# Mutating a minibinder against a bS18 acetyltransferase

The target is [ribosomal protein bS18]-alanine N-acetyltransferase from Bacillota.

Target sequence: MQMEDIPFICEIEQEAFTTPWTKGAFENELTNNQFAHYMIMDSGGEVAGYGGMWLIMEEAHVTNIAVRDSFRGRKLGERLMRELMKTAAFLGAIRMTLEVRASNYVAQNLYEKVGFRSVGVRRGYYTDNREDAVIMWADLPKRRKDSLGD

Starting binder: PGEIFIRSFLRYLDEQPTYDEAKLRAMGENFWSFLEAHLRRVGASDEDLREIRAEFMRMLDRVIERVLRRASQ

Folding the sequences together gives this model.
């Protein structure tokens, strides 16, 4: 993700959150958060979605996965999640975690498909509607050594 | 809320090379600023953030003390 992507990311952010980050917040995250890693998904020359994580030690913490509404139904969320997991593993993470609304069965099913499992629930976690969060973890494969690990 | 991020950061801080207290404190404050922005985005209230920050700062104090004690050996 580059600085010139931020305006498009802000559009997607406004679709996904009731209290979306501003351009300034994204610029600060990309410039000054040493743990932050963000990527975009391009489809047909348009920014179709983005994903972000904080990589701390050997653990990756997903901060967001968002697909633009007009691109839903094309399995772009799964592709984006798999690319985020590959990037995390390449950067040395051995596990990844995320939090998801208990009512978001579509996302939970997607995360299970790519290797996450539920390990707990945080009651009343989301203060807008006091919905519970499901805490999920996935183990990441170790990066294969070049030329030898085929 | 945010516990997993906090525990990972505090482990990271605890494993850093020896720094002076002011630098360790600045790293903690910087981390908090980013965590706060994330928690607000996902719906944390001001009251929730005050409570989470207070707990984080207590844990940060303990980690900083441990790191500094190790450096003095």

Every structure and binding outcome here is a computed prediction; nothing has been measured.

## 1. G43S/D48E

What is the expected effect of G43S/D48E on binding?

Result: Essentially none. In a binder loop, serine keeps glycine's backbone hydrogen bond to target T127 and adds some packing. On helix 3, glutamate only grazes that threonine, as aspartate did. The starting design remains the running best.

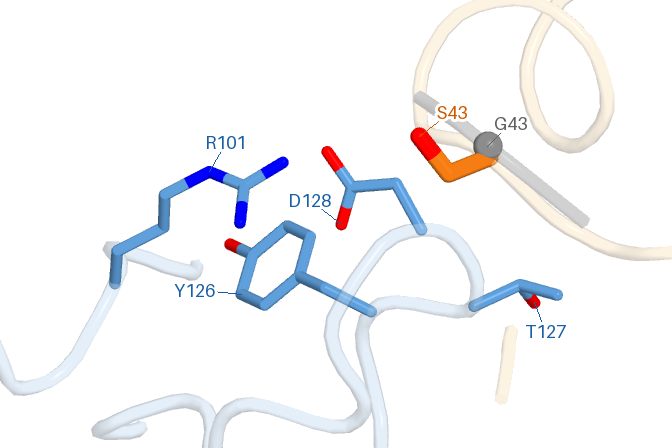
G43S beside target Y126, T127 and D128, with the old side chain gray, the new one orange and target residues blue. In every panel, a dashed line is a polar contact in that particular model; the text goes by what most predictions agree on, which may be fewer bonds.

## 2. S8E

Is S8E worth pursuing?

Result: No, it is predicted to bind worse. The binder's S8, on helix 1, hydrogen-bonds to target E59 and H61. Glutamate loses those bonds and brings negative charge close to E59, which probably explains the decline.

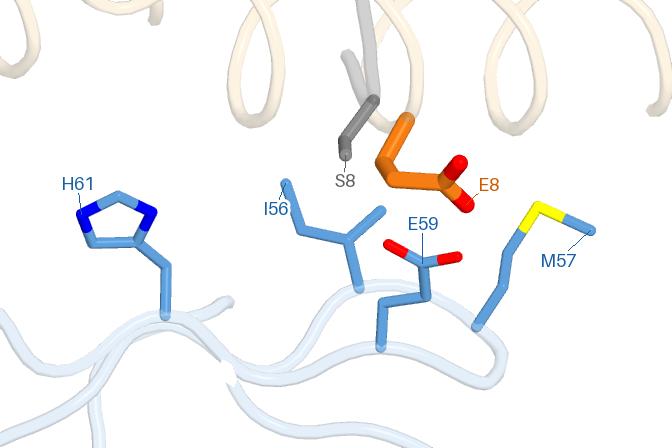
S8E with target I56, E59 and H61.

## 3. L39R

True or false: L39R would boost predicted affinity.

Result: False; it stays about level. Leucine on binder helix 2 hardly reaches target Y125, whereas arginine lies against it. Other contacts shift both ways, including the loss of binder L35 against target W54, so the changes may cancel.

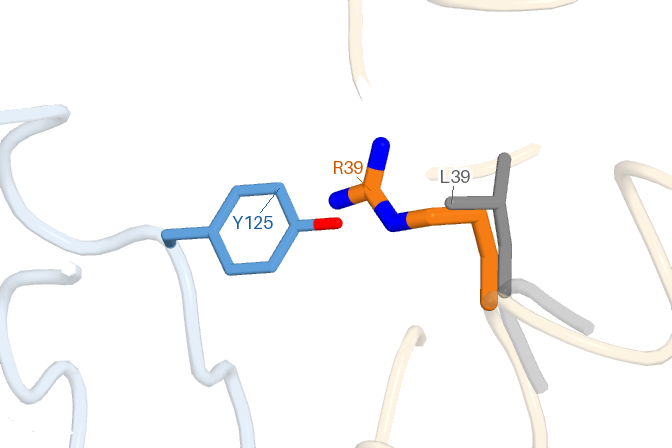
L39R with target Y125.

## 4. P1D

What should P1D do to binding?

Result: Little change is expected. The binder's first residue gives up packing against target Y125 for a salt bridge with target R122, apparently an even trade.

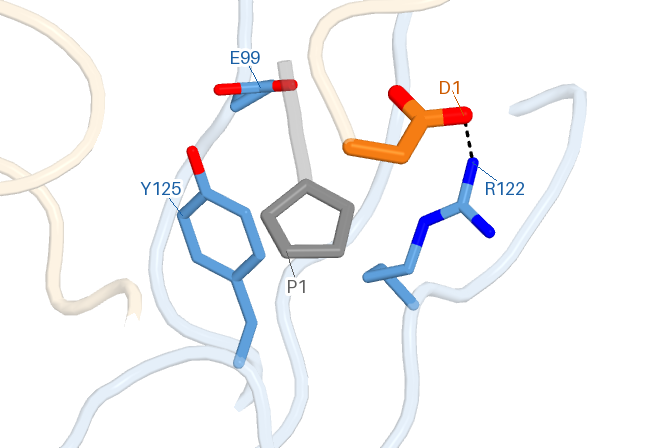
P1D with target E99, R122 and Y125.

## 5. R11K

Does R11K merit keeping?

Result: Not for binding, which is predicted to be about the same. Lysine on binder helix 1 preserves the salt bridge with target E58. It loses arginine's contact with target M57 but also avoids the like charge of target R95, perhaps a fair exchange.

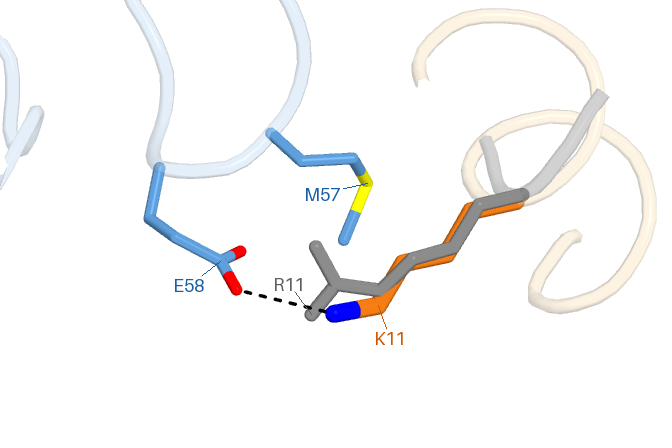
R11K with target M57 and E58.

## 6. R11P

True or false: R11P would raise predicted affinity.

Result: False; it falls sharply, and the binder can no longer be placed reliably. Proline cannot replace arginine's salt bridge with target E58. It also lacks the backbone NH that a helix needs, so it may distort binder helix 1.

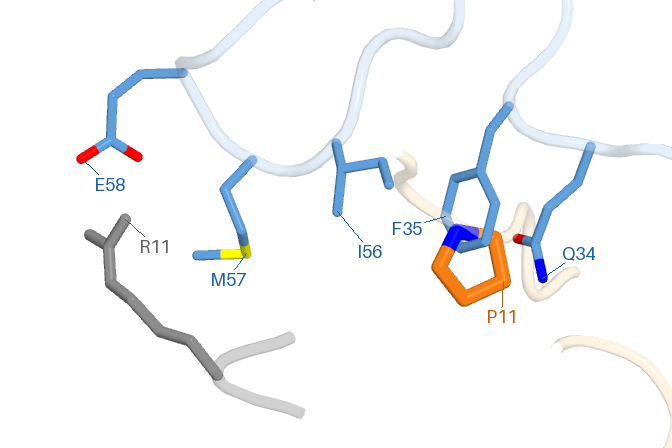
R11P laid onto the earlier design's pose, with target I56, M57 and E58.

## 7. F34M

How is F34M expected to affect binding?

Result: Hardly at all. On binder helix 2, methionine keeps phenylalanine's contacts with target N33 and W54 but loses N28 and N32. Gains elsewhere, including a salt bridge from binder D48 to target R130, may compensate.

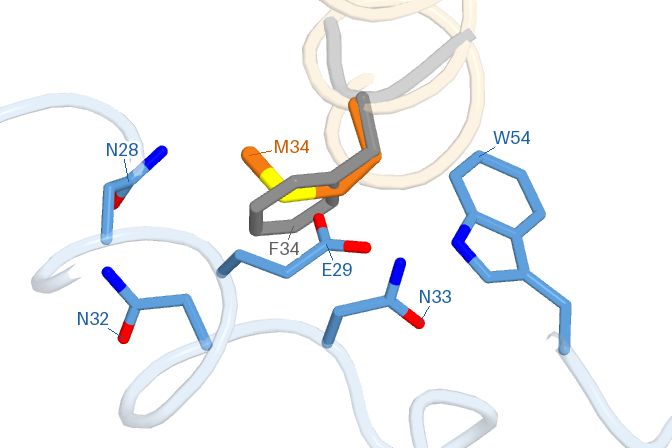
F34M with target N28, N32, N33 and W54.

## 8. F9L

Is F9L worth taking forward?

Result: Not for binding; the prediction is about level. Leucine on binder helix 1 still meets target F35 and adds I56, while nearby contacts rearrange. A hydrophobic side chain seems sufficient here, with or without a ring.

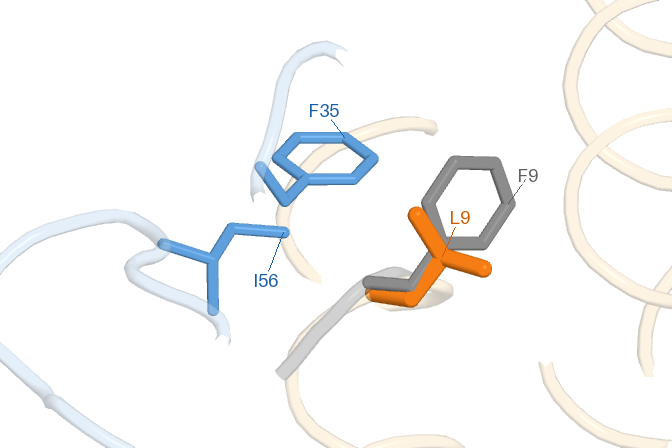
F9L with target F35 and I56.

## 9. Y12R/A44G

True or false: Y12R/A44G would strengthen predicted binding.

Result: False; it weakens greatly, leaving no trustworthy bound arrangement. Binder Y12, on helix 1, hydrogen-bonds to target Q34 and rests against F35 and M57, a greasy surface that may suit arginine poorly. Binder A44 only brushes target T127, but glycine could loosen its loop. The two effects cannot be separated.

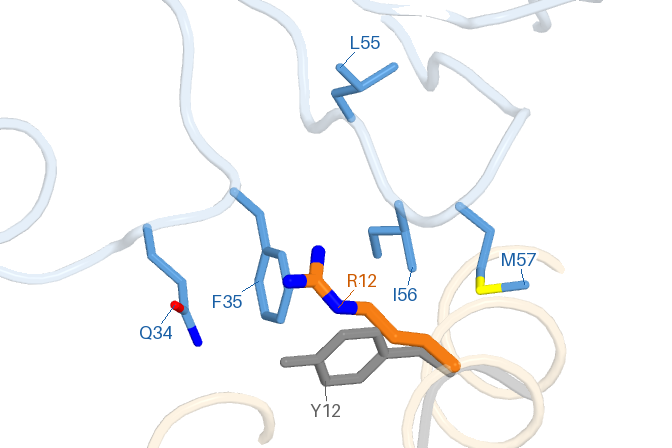
Y12R with target Q34, F35, I56 and M57.

## 10. Y12W

What effect on binding do we expect from Y12W?

Result: It is expected to enhance binding. Tryptophan gives up tyrosine's hydrogen bond to target Q34 but still touches that residue, keeps F35 and M57, and reaches I56. Covering more of this hydrophobic patch seems to outweigh the lost bond. This mutant becomes the running best.

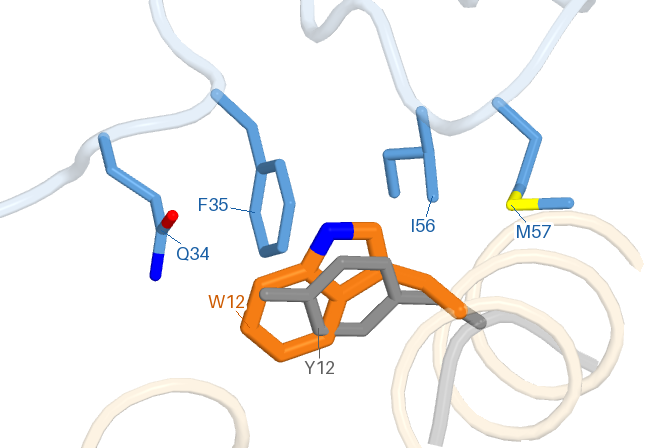
Y12W with target Q34, F35, I56 and M57.

## 11. R41F

Is R41F worth pursuing?

Result: No, predicted binding is worse than in the running best. Arginine on binder helix 2 forms a salt bridge with target E13 and hydrogen bonds involving T19 and T63, while lying against F17 and W21. Phenylalanine keeps the aromatic contacts and adds target N64, but loses the polar links, a likely cause of the drop. Binder A37 also loses its hold on target W21.

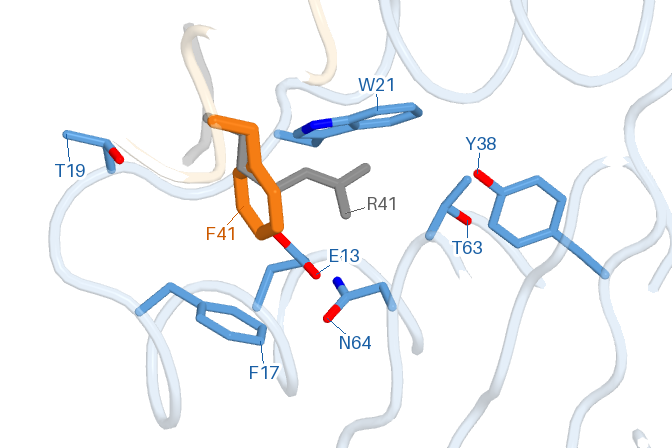
R41F with target E13, F17, T19, W21, T63 and N64.

## 12. F5N/W12Y

True or false: F5N/W12Y would increase predicted affinity.

Result: False; it goes down. On binder helix 1, asparagine retains phenylalanine's contacts with target W54 and H61 and adds a hydrogen bond to H61. Tyrosine regains its bond to target Q34 but loses I56. Undoing the favorable Y12W could explain the decline, so the effect of F5N remains unknown.

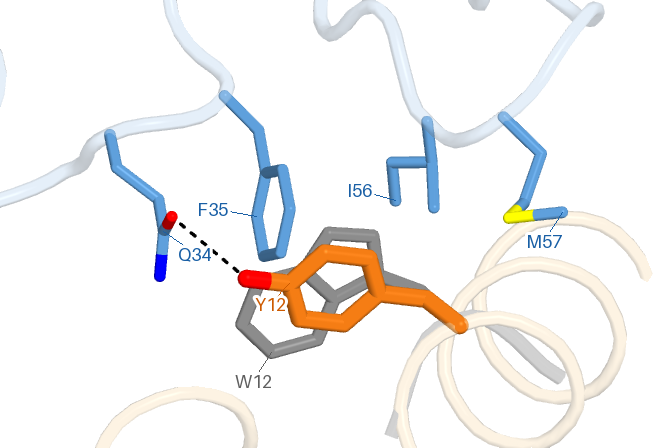
W12Y with target Q34, F35, I56 and M57.

## 13. F34L/L35Y

What is F34L/L35Y expected to do to binding?

Result: It is expected to diminish binding greatly. On binder helix 2, L34 keeps target N33 and W54 but loses N28, E29 and N32, while Y35 largely loses the packing that L35 had against W54. Methionine at position 34 was tolerated with similarly reduced contacts, which casts suspicion on L35Y, though neither mutation is tested alone.

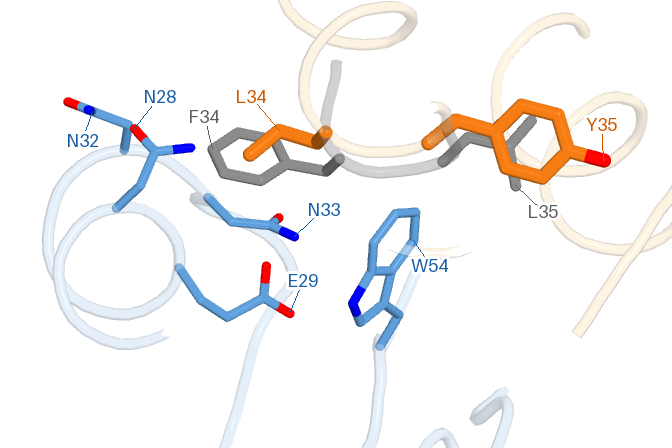
F34L/L35Y with target N28, E29, N32, N33 and W54.

## 14. Y19D/F34H

Does Y19D/F34H deserve a place in the design?

Result: Yes, it is predicted to bind better. Binder position 19, in a loop, has no lasting target contact before or after. Like phenylalanine, H34 lies against target N28, N32, N33 and W54, but it also hydrogen-bonds to E29 and the backbone of N32. A polar ring plausibly suits this polar rim, although Y19D may contribute indirectly. Both mutations join Y12W in the running best.

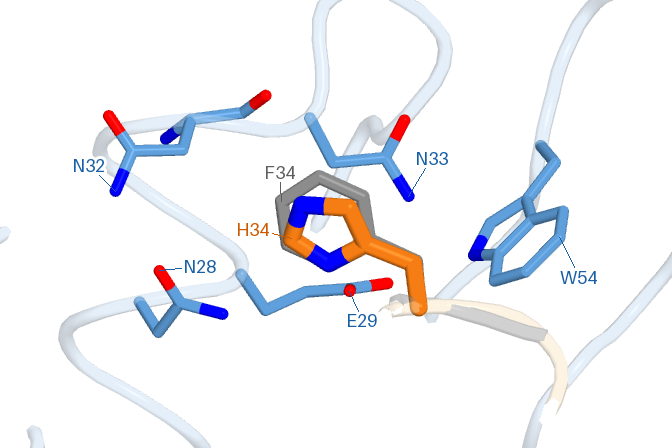
F34H with target N28, E29, N32, N33 and W54.

## 15. V67I

True or false: V67I would improve predicted affinity.

Result: False; it stays about the same. On binder helix 3, neither side chain keeps contact with the target, so the extra carbon probably has little to offer binding.

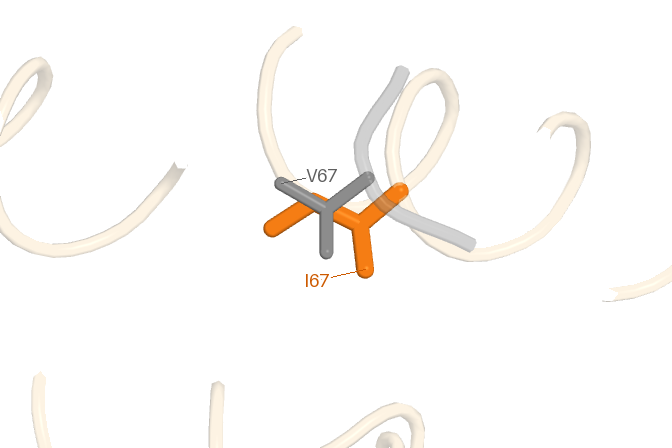
V67I, with no target residue close enough to be drawn.

## 16. P1M

What is the expected effect of P1M?

Result: Stronger binding is predicted, and the mutation is kept. Methionine rests against target Y125, just as proline did, and binder D48 gains contact with target T127. The longer, flexible side chain may fit the tyrosine better, but the contacts do not clearly explain the gain.

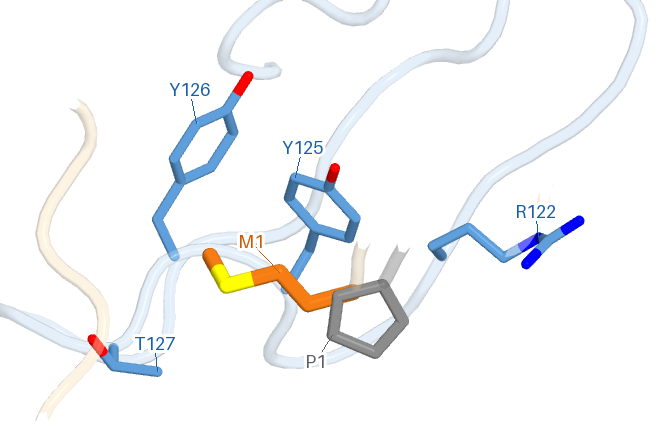
P1M with target R122, Y125, Y126 and T127.

## What this target wants

The best design carries P1M/Y12W/Y19D/F34H. It is predicted to bind far better than the start, with a confidently modelled interface.

Final binder: MGEIFIRSFLRWLDEQPTDDEAKLRAMGENFWSHLEAHLRRVGASDEDLREIRAEFMRMLDRVIERVLRRASQ

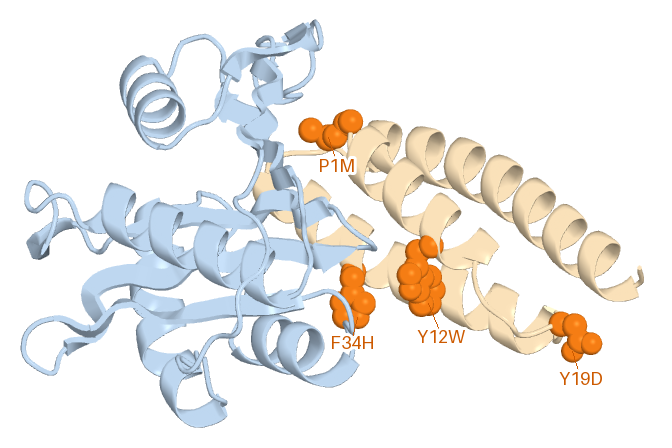
The whole final complex, with the target pale blue, the binder pale orange and side chains that differ from the start as orange spheres.

Binder helices 1 and 2 carry most of the interface. On helix 1, the predictions favor a large aromatic at position 12 for the target's F35, I56 and M57, and a small hydrogen-bonding residue at 8 for target E59 and H61. Position 9 accepts phenylalanine or leucine, and 11 accepts arginine or lysine beside the target's glutamates. Just before this helix, methionine is preferred at position 1, against target Y125.

On helix 2, the predictions favor arginine at 41, which pairs with target E13 while lying against F17 and W21. Histidine at 34, tested only alongside Y19D, appears to suit target E29 and N32. Binder F5, F31 and L35 provide hydrophobic cover for target W54, though none is tested alone.

The predictions argue against glutamate at binder position 8, proline at 11 and phenylalanine at 41, and against the pairs Y12R/A44G, F5N/W12Y and F34L/L35Y.